User: The target is a heavy-metal-associated protein from Halomicrobium: MSKFIIDVDGMVCRNCEEMVEEEIANQCCIETVAADAPADEVAVAGPVSAIESVVETIESLGYTVED

The starting nanobody, numbered sequentially along its chain, is: QVQLQESGGGLVAAGGSLRLSCAASGNISDDISMGWYRQAPGKERELVASIVGGRRKVYADSVKGRFTISRDNAKNTVYLAMASLKPEDTAVYYCAALEFDYDEDTPVPFPTSAYWGQGTQVTVSS

A model of the two together, with the target as the first chain:
């Protein structure tokens, strides 16, 4: 499918990374997800149709997706 | 009902730059997700960059730092500025507009509509 990178502000610790990774990994058809708090990035491999739901999930957890 | 027209493709040397444009016509909301996808011969179509919900930018890992997506809402136009082009960027580039909706039972958005342009060829020579 596609590998995409989302710039995310507000992840400050390993627990934050794990929470983001778990919530995204539970979505249909996500192959991989890796949150990297020092880099302010979330890397996702999955279908392009998942992009909006991934972004919404990150924001629902209280983090900001950078424009 | 939505029609997308790409322009700006062509032949360029490695290390060069191009700017793609995608003009949307018809009734589109300001928060529709618009973006760029590409397909090289023998490969599946892949994401390049998207503006999700009208403002949140997402990039494929392979283009992050080299390509920039932007949107001009006054013109209903999305642009892809491509820099530091490589031969592996050679593909047909498609503009797409994706609509999502929410089920009352689940807050996670689900796809409802996808609109695609006809594609514009980008060829990067070594």
């Amino acid at each position: 499918m596609s590998k995409f990178i989302i710039d995310v502000d507000g992840m400050v610790c390993r627990n934050c990374e794990e929470m983001v990774e778990e919530e995204i990994a539970n979505q249909c058809c996500i192959e991989t997800v890796a949150a990297d708090a020092p880099a302010d990035e979330v890397a996702v491999a999955g279908p392009v149709s998942a992009i909006e739901s991934v972004v919404e999930t990150i924001e629902s957890l209280g983090y900001t997706v950078e424009d | 009902q939505v029609q997308l027209q790409e322009s700006g493709g062509g032949l360029v040397a490695a290390g060069g730059s191009l700017r793609l444009s995608c003009a949307a016509s018809g009734n589109i909301s300001d928060d529709i997700s618009m973006g760029w996808y590409r397909q090289a011969p023998g490969k599946e179509r892949e994401l390049v960059a998207s503006i999700v919900g009208g403002r949140r930018k997402v990039y494929a890992d392979s283009v992050k730092g080299r390509f920039t997506i932007s949107r001009d809402n006054a013109k209903n136009t999305v642009y892809l500025a491509m820099a530091s082009l490589k031969p592996e960027d050679t593909a047909v580039y498609y503009c797409a507009a994706l609509e999502f909706d929410y089920d009352e039972d689940t807050p996670v958005p689900f796809p409802t509509s996808a609109y695609w342009g006809q594609g514009t060829q980008v060829t990067v020579s070594s």

Advisor: Every structure and effect on binding here is a computed estimate, plausible but not measured.

User: How would V52H/V108R, in CDR2 and CDR3, change the binder's engagement with the target?

Advisor: It is predicted to strengthen engagement. The starting nanobody has no reliable placement on the target, whereas this variant settles into one. The binder's His52 rests against Ile51 and hydrogen-bonds to Glu52 on a target helix, and its Arg108 lies against the target's Gln27. Histidine offers both a flat ring and a hydrogen-bonding group, which may suit that mixed surface, though this variant cannot divide the credit between the swaps. It becomes the template, the best design so far, on which further swaps are made.

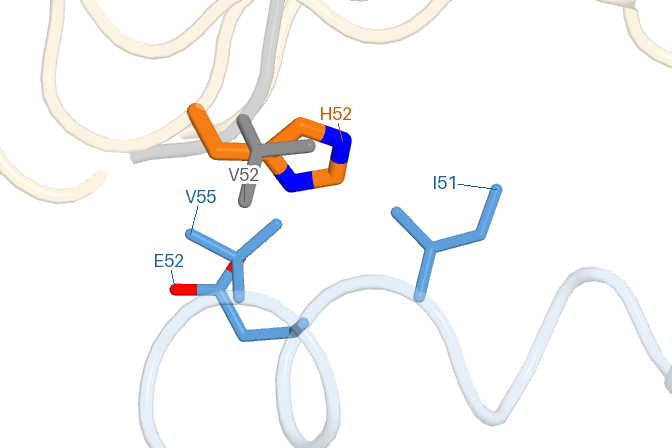
V52H beside the target's Ile51, Glu52 and Val55, with the old side chain gray, the new one orange and target residues blue. Only one of the repeated predictions is pictured each time, with dashes for its possible hydrogen bonds; the discussion ignores those that don't recur across predictions.

User: Give a verdict on S33P/R56S, in CDR1 and CDR2: tighter, looser, or same binding?

Advisor: Much looser, by prediction. In the template, the binder's Arg56 forms salt bridges with the target's Glu52 and Glu59 and lies along Val55 and Val65, while Ser33 has no consistent partner. The variant cannot be placed reliably. Serine lacks arginine's reach and charge, and proline might distort CDR1, so either swap could be responsible. Neither is kept.

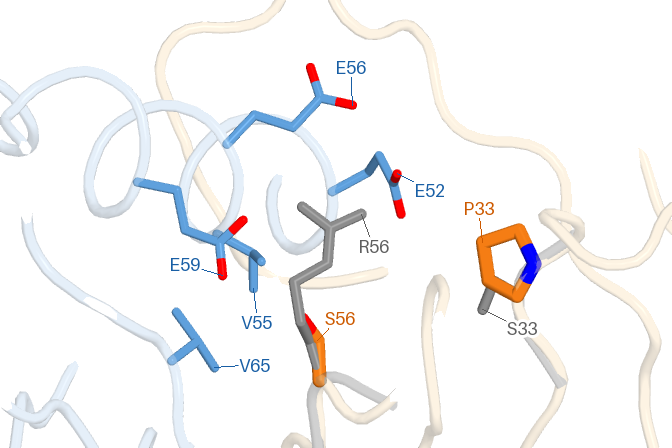
S33P/R56S overlaid on the template's pose, with the target's Glu52, Val55, Glu56, Glu59 and Val65.

User: Evaluate Y102R in CDR3: better binder, worse binder, or equivalent?

Advisor: A better binder, as modelled. The binder's Tyr102 touches the target's Glu56 and hydrogen-bonds to it, and arginine replaces that with a salt bridge. This helix displays Glu52, Glu56 and Glu59 along one face, so a positive side chain probably complements it better than a neutral ring. Arg102 joins the template.

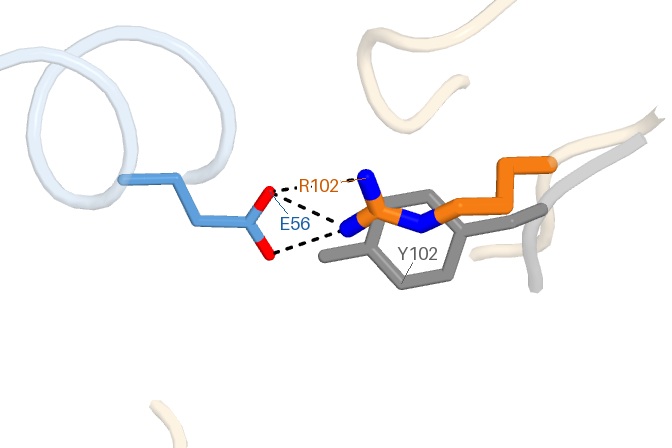
Y102R next to the target's Glu56.

User: What does R56K in CDR2 do to engagement?

Advisor: It is expected to weaken engagement sharply. In the current template, the binder's Arg56 pairs with the target's Glu59 and rests across Val55 and Val65. With lysine, the nanobody no longer has a dependable position. The charge is unchanged, which suggests that arginine's broad, flat tip and its several hydrogen-bond donors matter too. Arg56 stays.

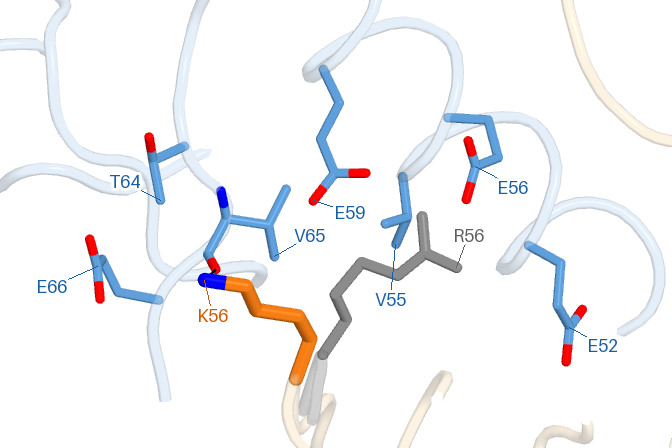
R56K among target residues including Val55, Glu59 and Val65.

User: Is binding tighter, looser or the same with P107G in CDR3?

Advisor: Tighter, in the prediction. Neither proline nor glycine at binder position 107 touches the target consistently, so contacts do not explain the gain. Glycine allows backbone angles that proline forbids and might let the loop settle more comfortably, but that is conjecture. Gly107 is carried forward.

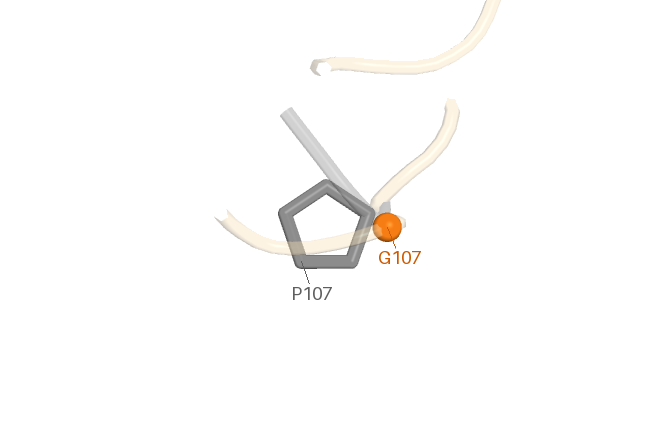
P107G, with no target residue close enough to be drawn.

User: Does V58F in CDR2 make a better, worse or equivalent binder?

Advisor: A far worse one, as computed. The binder's Val58 nestles against the target's Phe4 and Ile6, on a strand, and Ile51, on the helix. With phenylalanine, the complex has no trustworthy arrangement. Both side chains are hydrophobic, so size and shape are the likely problem: a spot that fits valine may have no room for a ring. The template keeps Val58.

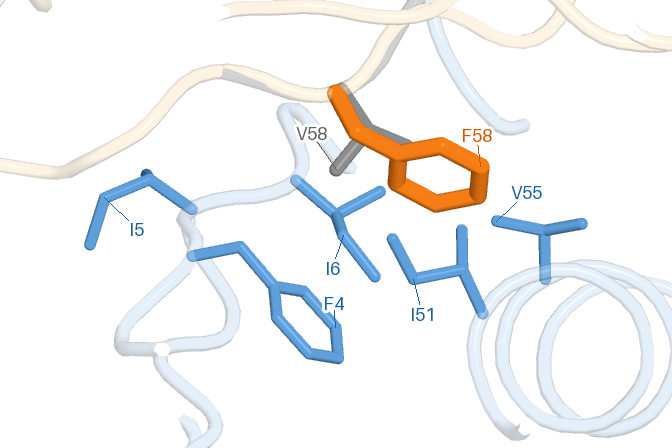
V58F overlaid on the template's pose, with the target's Phe4, Ile5, Ile6, Ile51 and Val55.

User: How would F100L in CDR3 affect engagement?

Advisor: It leaves predicted engagement about the same. The binder's Phe100 leans against the target's Glu52, and leucine does likewise. A medium-sized aliphatic side chain apparently covers that glutamate about as well as a phenyl ring. With no clear gain, the template retains Phe100.

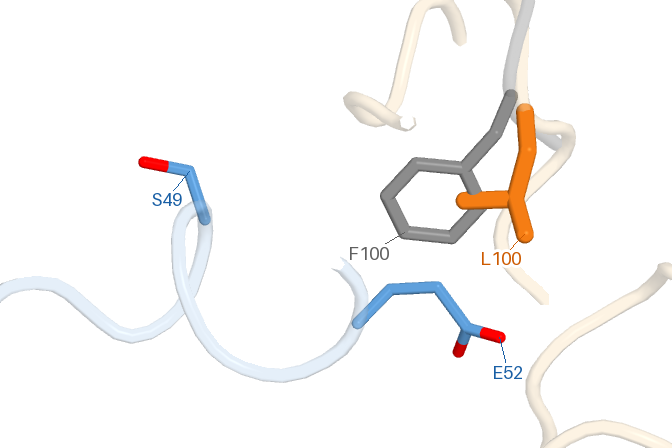
F100L near the target's Ser49 and Glu52.

User: And the verdict on Y59R in CDR2: tighter, looser, or the same?

Advisor: About the same, as modelled. Binder residue 59 hydrogen-bonds to the target's Ile5, backbone to backbone, with either side chain. Arginine adds contact with Ile5 and salt bridges to the target's Asp7 and Glu41, but the binder's Lys64 loses its own contact with Ile5 and its bridge to Asp7. The new residue seems mostly to take over a job already being done. Tyr59 remains.

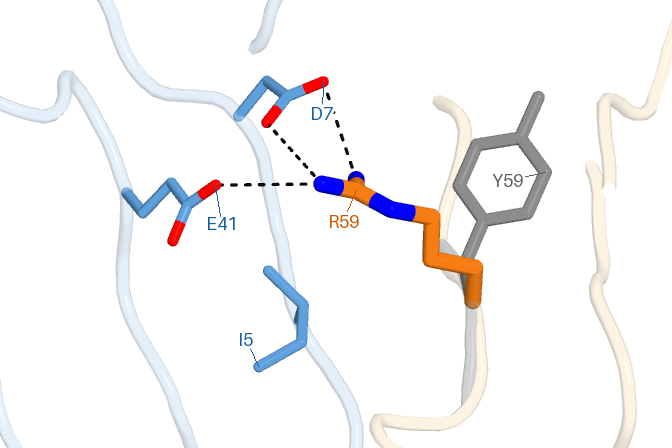
Y59R with the target's Ile5, Asp7 and Glu41.

User: Evaluate R56D in CDR2: better, worse, or equivalent?

Advisor: A much worse binder is predicted. The binder's Arg56 supplies a salt bridge to the target's Glu59 and contact with Val55 and Val65, and the aspartate variant finds no convincing placement. Aspartate is short and would bring negative charge to an already acidic surface. Since lysine also fares badly, charge reversal is probably only part of the cost. The swap is dropped.

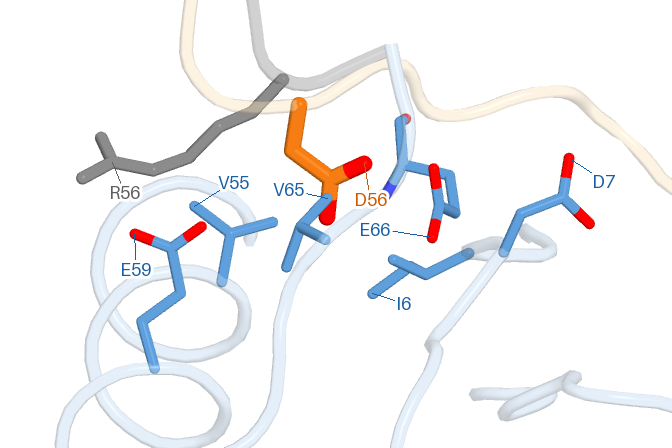
R56D overlaid on the template's pose, near target residues including Val55, Glu59 and Val65.

User: How does engagement respond to F100Y in CDR3?

Advisor: It strengthens, according to the prediction. The binder's Tyr100 lies against the target's Glu52 just as phenylalanine does, so the contacts do not account for the improvement. The hydroxyl may make the ring more comfortable in polar surroundings, although no new hydrogen bond to the target appears. Tyr100 enters the template.

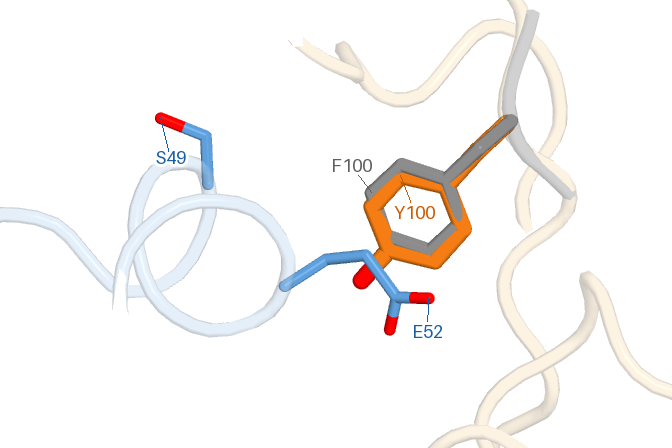
F100Y beside the target's Ser49 and Glu52.

User: Tighter, looser, or the same binding for K57R in CDR2?

Advisor: Predicted to be much looser. The binder's Lys57 touches the target's Asp67, and so does arginine, leaving the loss without an explanation in the contacts. The bulkier tip may be awkward here. As at position 56, the two positive residues do not appear interchangeable, but this time lysine is preferred, and it stays.

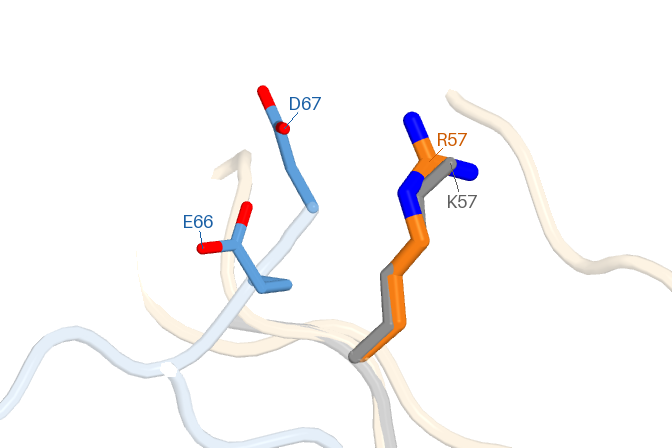
K57R near the target's Glu66 and Asp67.

User: Is H52V, restoring the original CDR2 residue, better, worse, or equivalent?

Advisor: Far worse, as computed. The binder's His52 touches the target's Ile51 and Glu52 and hydrogen-bonds to the latter, while valine only rests against Glu52. Elsewhere on the binder, Ser33 gains a hydrogen bond to Glu52 and Leu47 reaches Ile51, but these evidently do not compensate. This single swap shows that histidine matters in the present template, plausibly because it serves a nonpolar and a charged neighbor at once. His52 is retained.

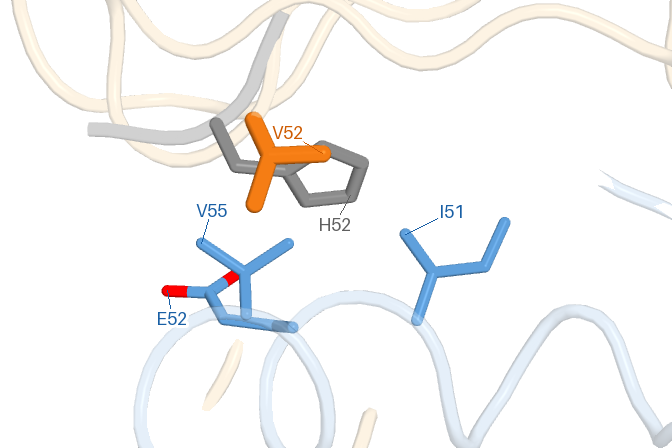
H52V with the target's Ile51, Glu52 and Val55.

User: How would R108L in CDR3 change engagement?

Advisor: It is modelled to weaken engagement. The binder's Arg108 lies against Gln27 in a target loop. Leucine gives up that contact and only grazes the target's Ser53 and Thr57, although the binder's Leu47 picks up Ile51. A long, polar side chain seems to suit this spot better, and its charge may help on so acidic a target. The template keeps Arg108.

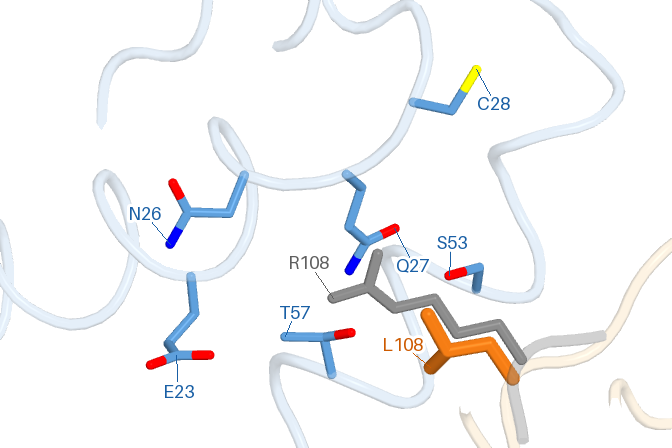
R108L among target residues including Gln27, Ser53 and Thr57.

User: Give a verdict on H52V/R56K, both in CDR2: tighter, looser, or the same?

Advisor: Much looser, by prediction. The binder's Val52 touches the target's Ile51 and Val55 but lacks histidine's hydrogen bond to Glu52. Lys56 keeps contact with Val55 and Val65, forms salt bridges with Glu59 and Asp67, and hydrogen-bonds to the Val65 backbone. The binder's Ser33 and Leu47 again reach Glu52 and Ile51, while its Arg55 loses a salt bridge to Glu59.

Lysine can therefore reach the acidic residues, yet the added contacts do not rescue the variant. Each swap is also costly alone, and neither is adopted.

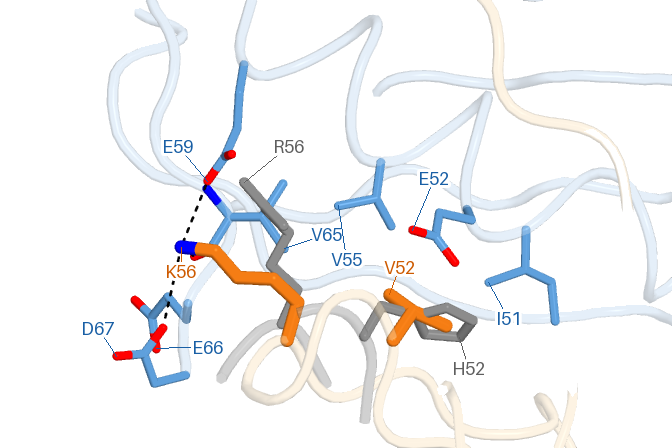
H52V/R56K with target residues including Ile51, Glu52, Val55, Glu59, Val65 and Asp67.

User: Evaluate S33N/Y100W, in CDR1 and CDR3: better binder, worse binder, or equivalent?

Advisor: It is expected to be a far worse binder. In the template, the binder's Ser33 just brushes the target's Glu52 and Tyr100 sits against it. The variant has no credible docked position. Both swaps add bulk near the same glutamate, so crowding is possible, but the blame cannot be assigned to either one. Ser33 and Tyr100 stay.

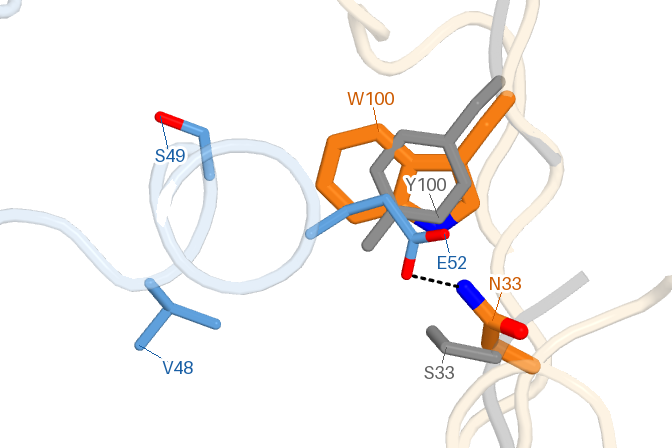
S33N/Y100W near the target's Val48, Ser49 and Glu52.

User: What happens to engagement with P111Y in CDR3?

Advisor: It weakens, as modelled. The binder's Pro111 rests on the target's Ser49. Tyrosine keeps that contact and adds Glu52, but the binder's Pro109 loses touch with Glu56. The large ring, or the loss of proline's rigidity, may shift the loop away from its fit along the helix. Pro111 is kept.

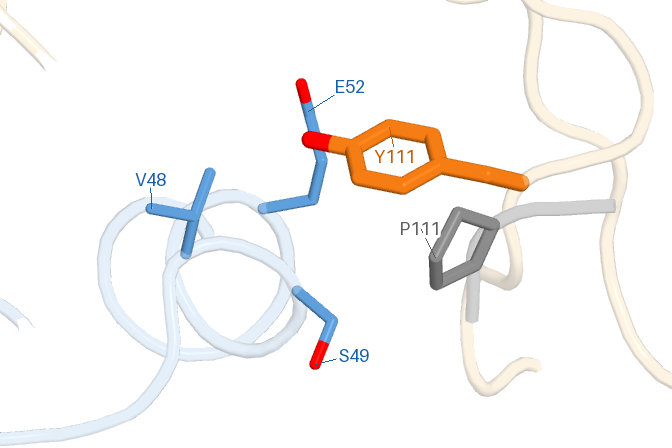
P111Y beside the target's Val48, Ser49 and Glu52.

User: Which design comes out best overall?

Advisor: The template carrying V52H/F100Y/Y102R/P107G/V108R. It is predicted to bind far better than the starting nanobody, with a confidently modelled interface.

Its sequence is: QVQLQESGGGLVAAGGSLRLSCAASGNISDDISMGWYRQAPGKERELVASIHGGRRKVYADSVKGRFTISRDNAKNTVYLAMASLKPEDTAVYYCAALEYDRDEDTGRPFPTSAYWGQGTQVTVSS

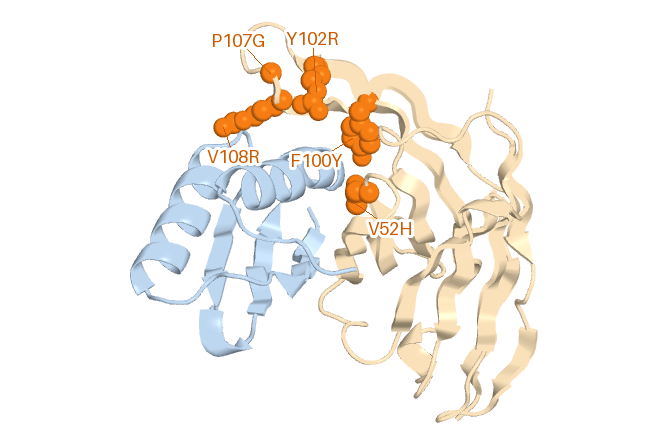
The whole final complex, with the target pale blue, the binder pale orange and the side chains that differ from the start as orange spheres.

User: What does this target want from a binder?

Advisor: The predictions favor a CDR2 that fits closely between the target's helix and strand. That means His52 against the target's Ile51 and Glu52, Arg56 reaching Glu59 across Val55 and Val65, Lys57 beside Asp67, and a compact Val58 against Phe4, Ile6 and Ile51. The binder's Arg55 adds another salt bridge to Glu59. Its Tyr59 and Asp61 make backbone hydrogen bonds to the target's Ile5 and Lys3, while its Lys64 pairs with Asp7 and Glu41.

In CDR3, they favor Tyr100 against the target's Glu52, Arg102 paired with Glu56, Arg108 against Gln27, and Pro109 and Pro111 along the helix, with Gly107 helping without steady contact.

They disfavor valine at binder position 52, lysine or aspartate at 56, arginine at 57, leucine at 108, and large rings at 58 or 111. Positive charge is predicted to help where it finds an acidic partner of its own, but to add little where it displaces an existing salt bridge.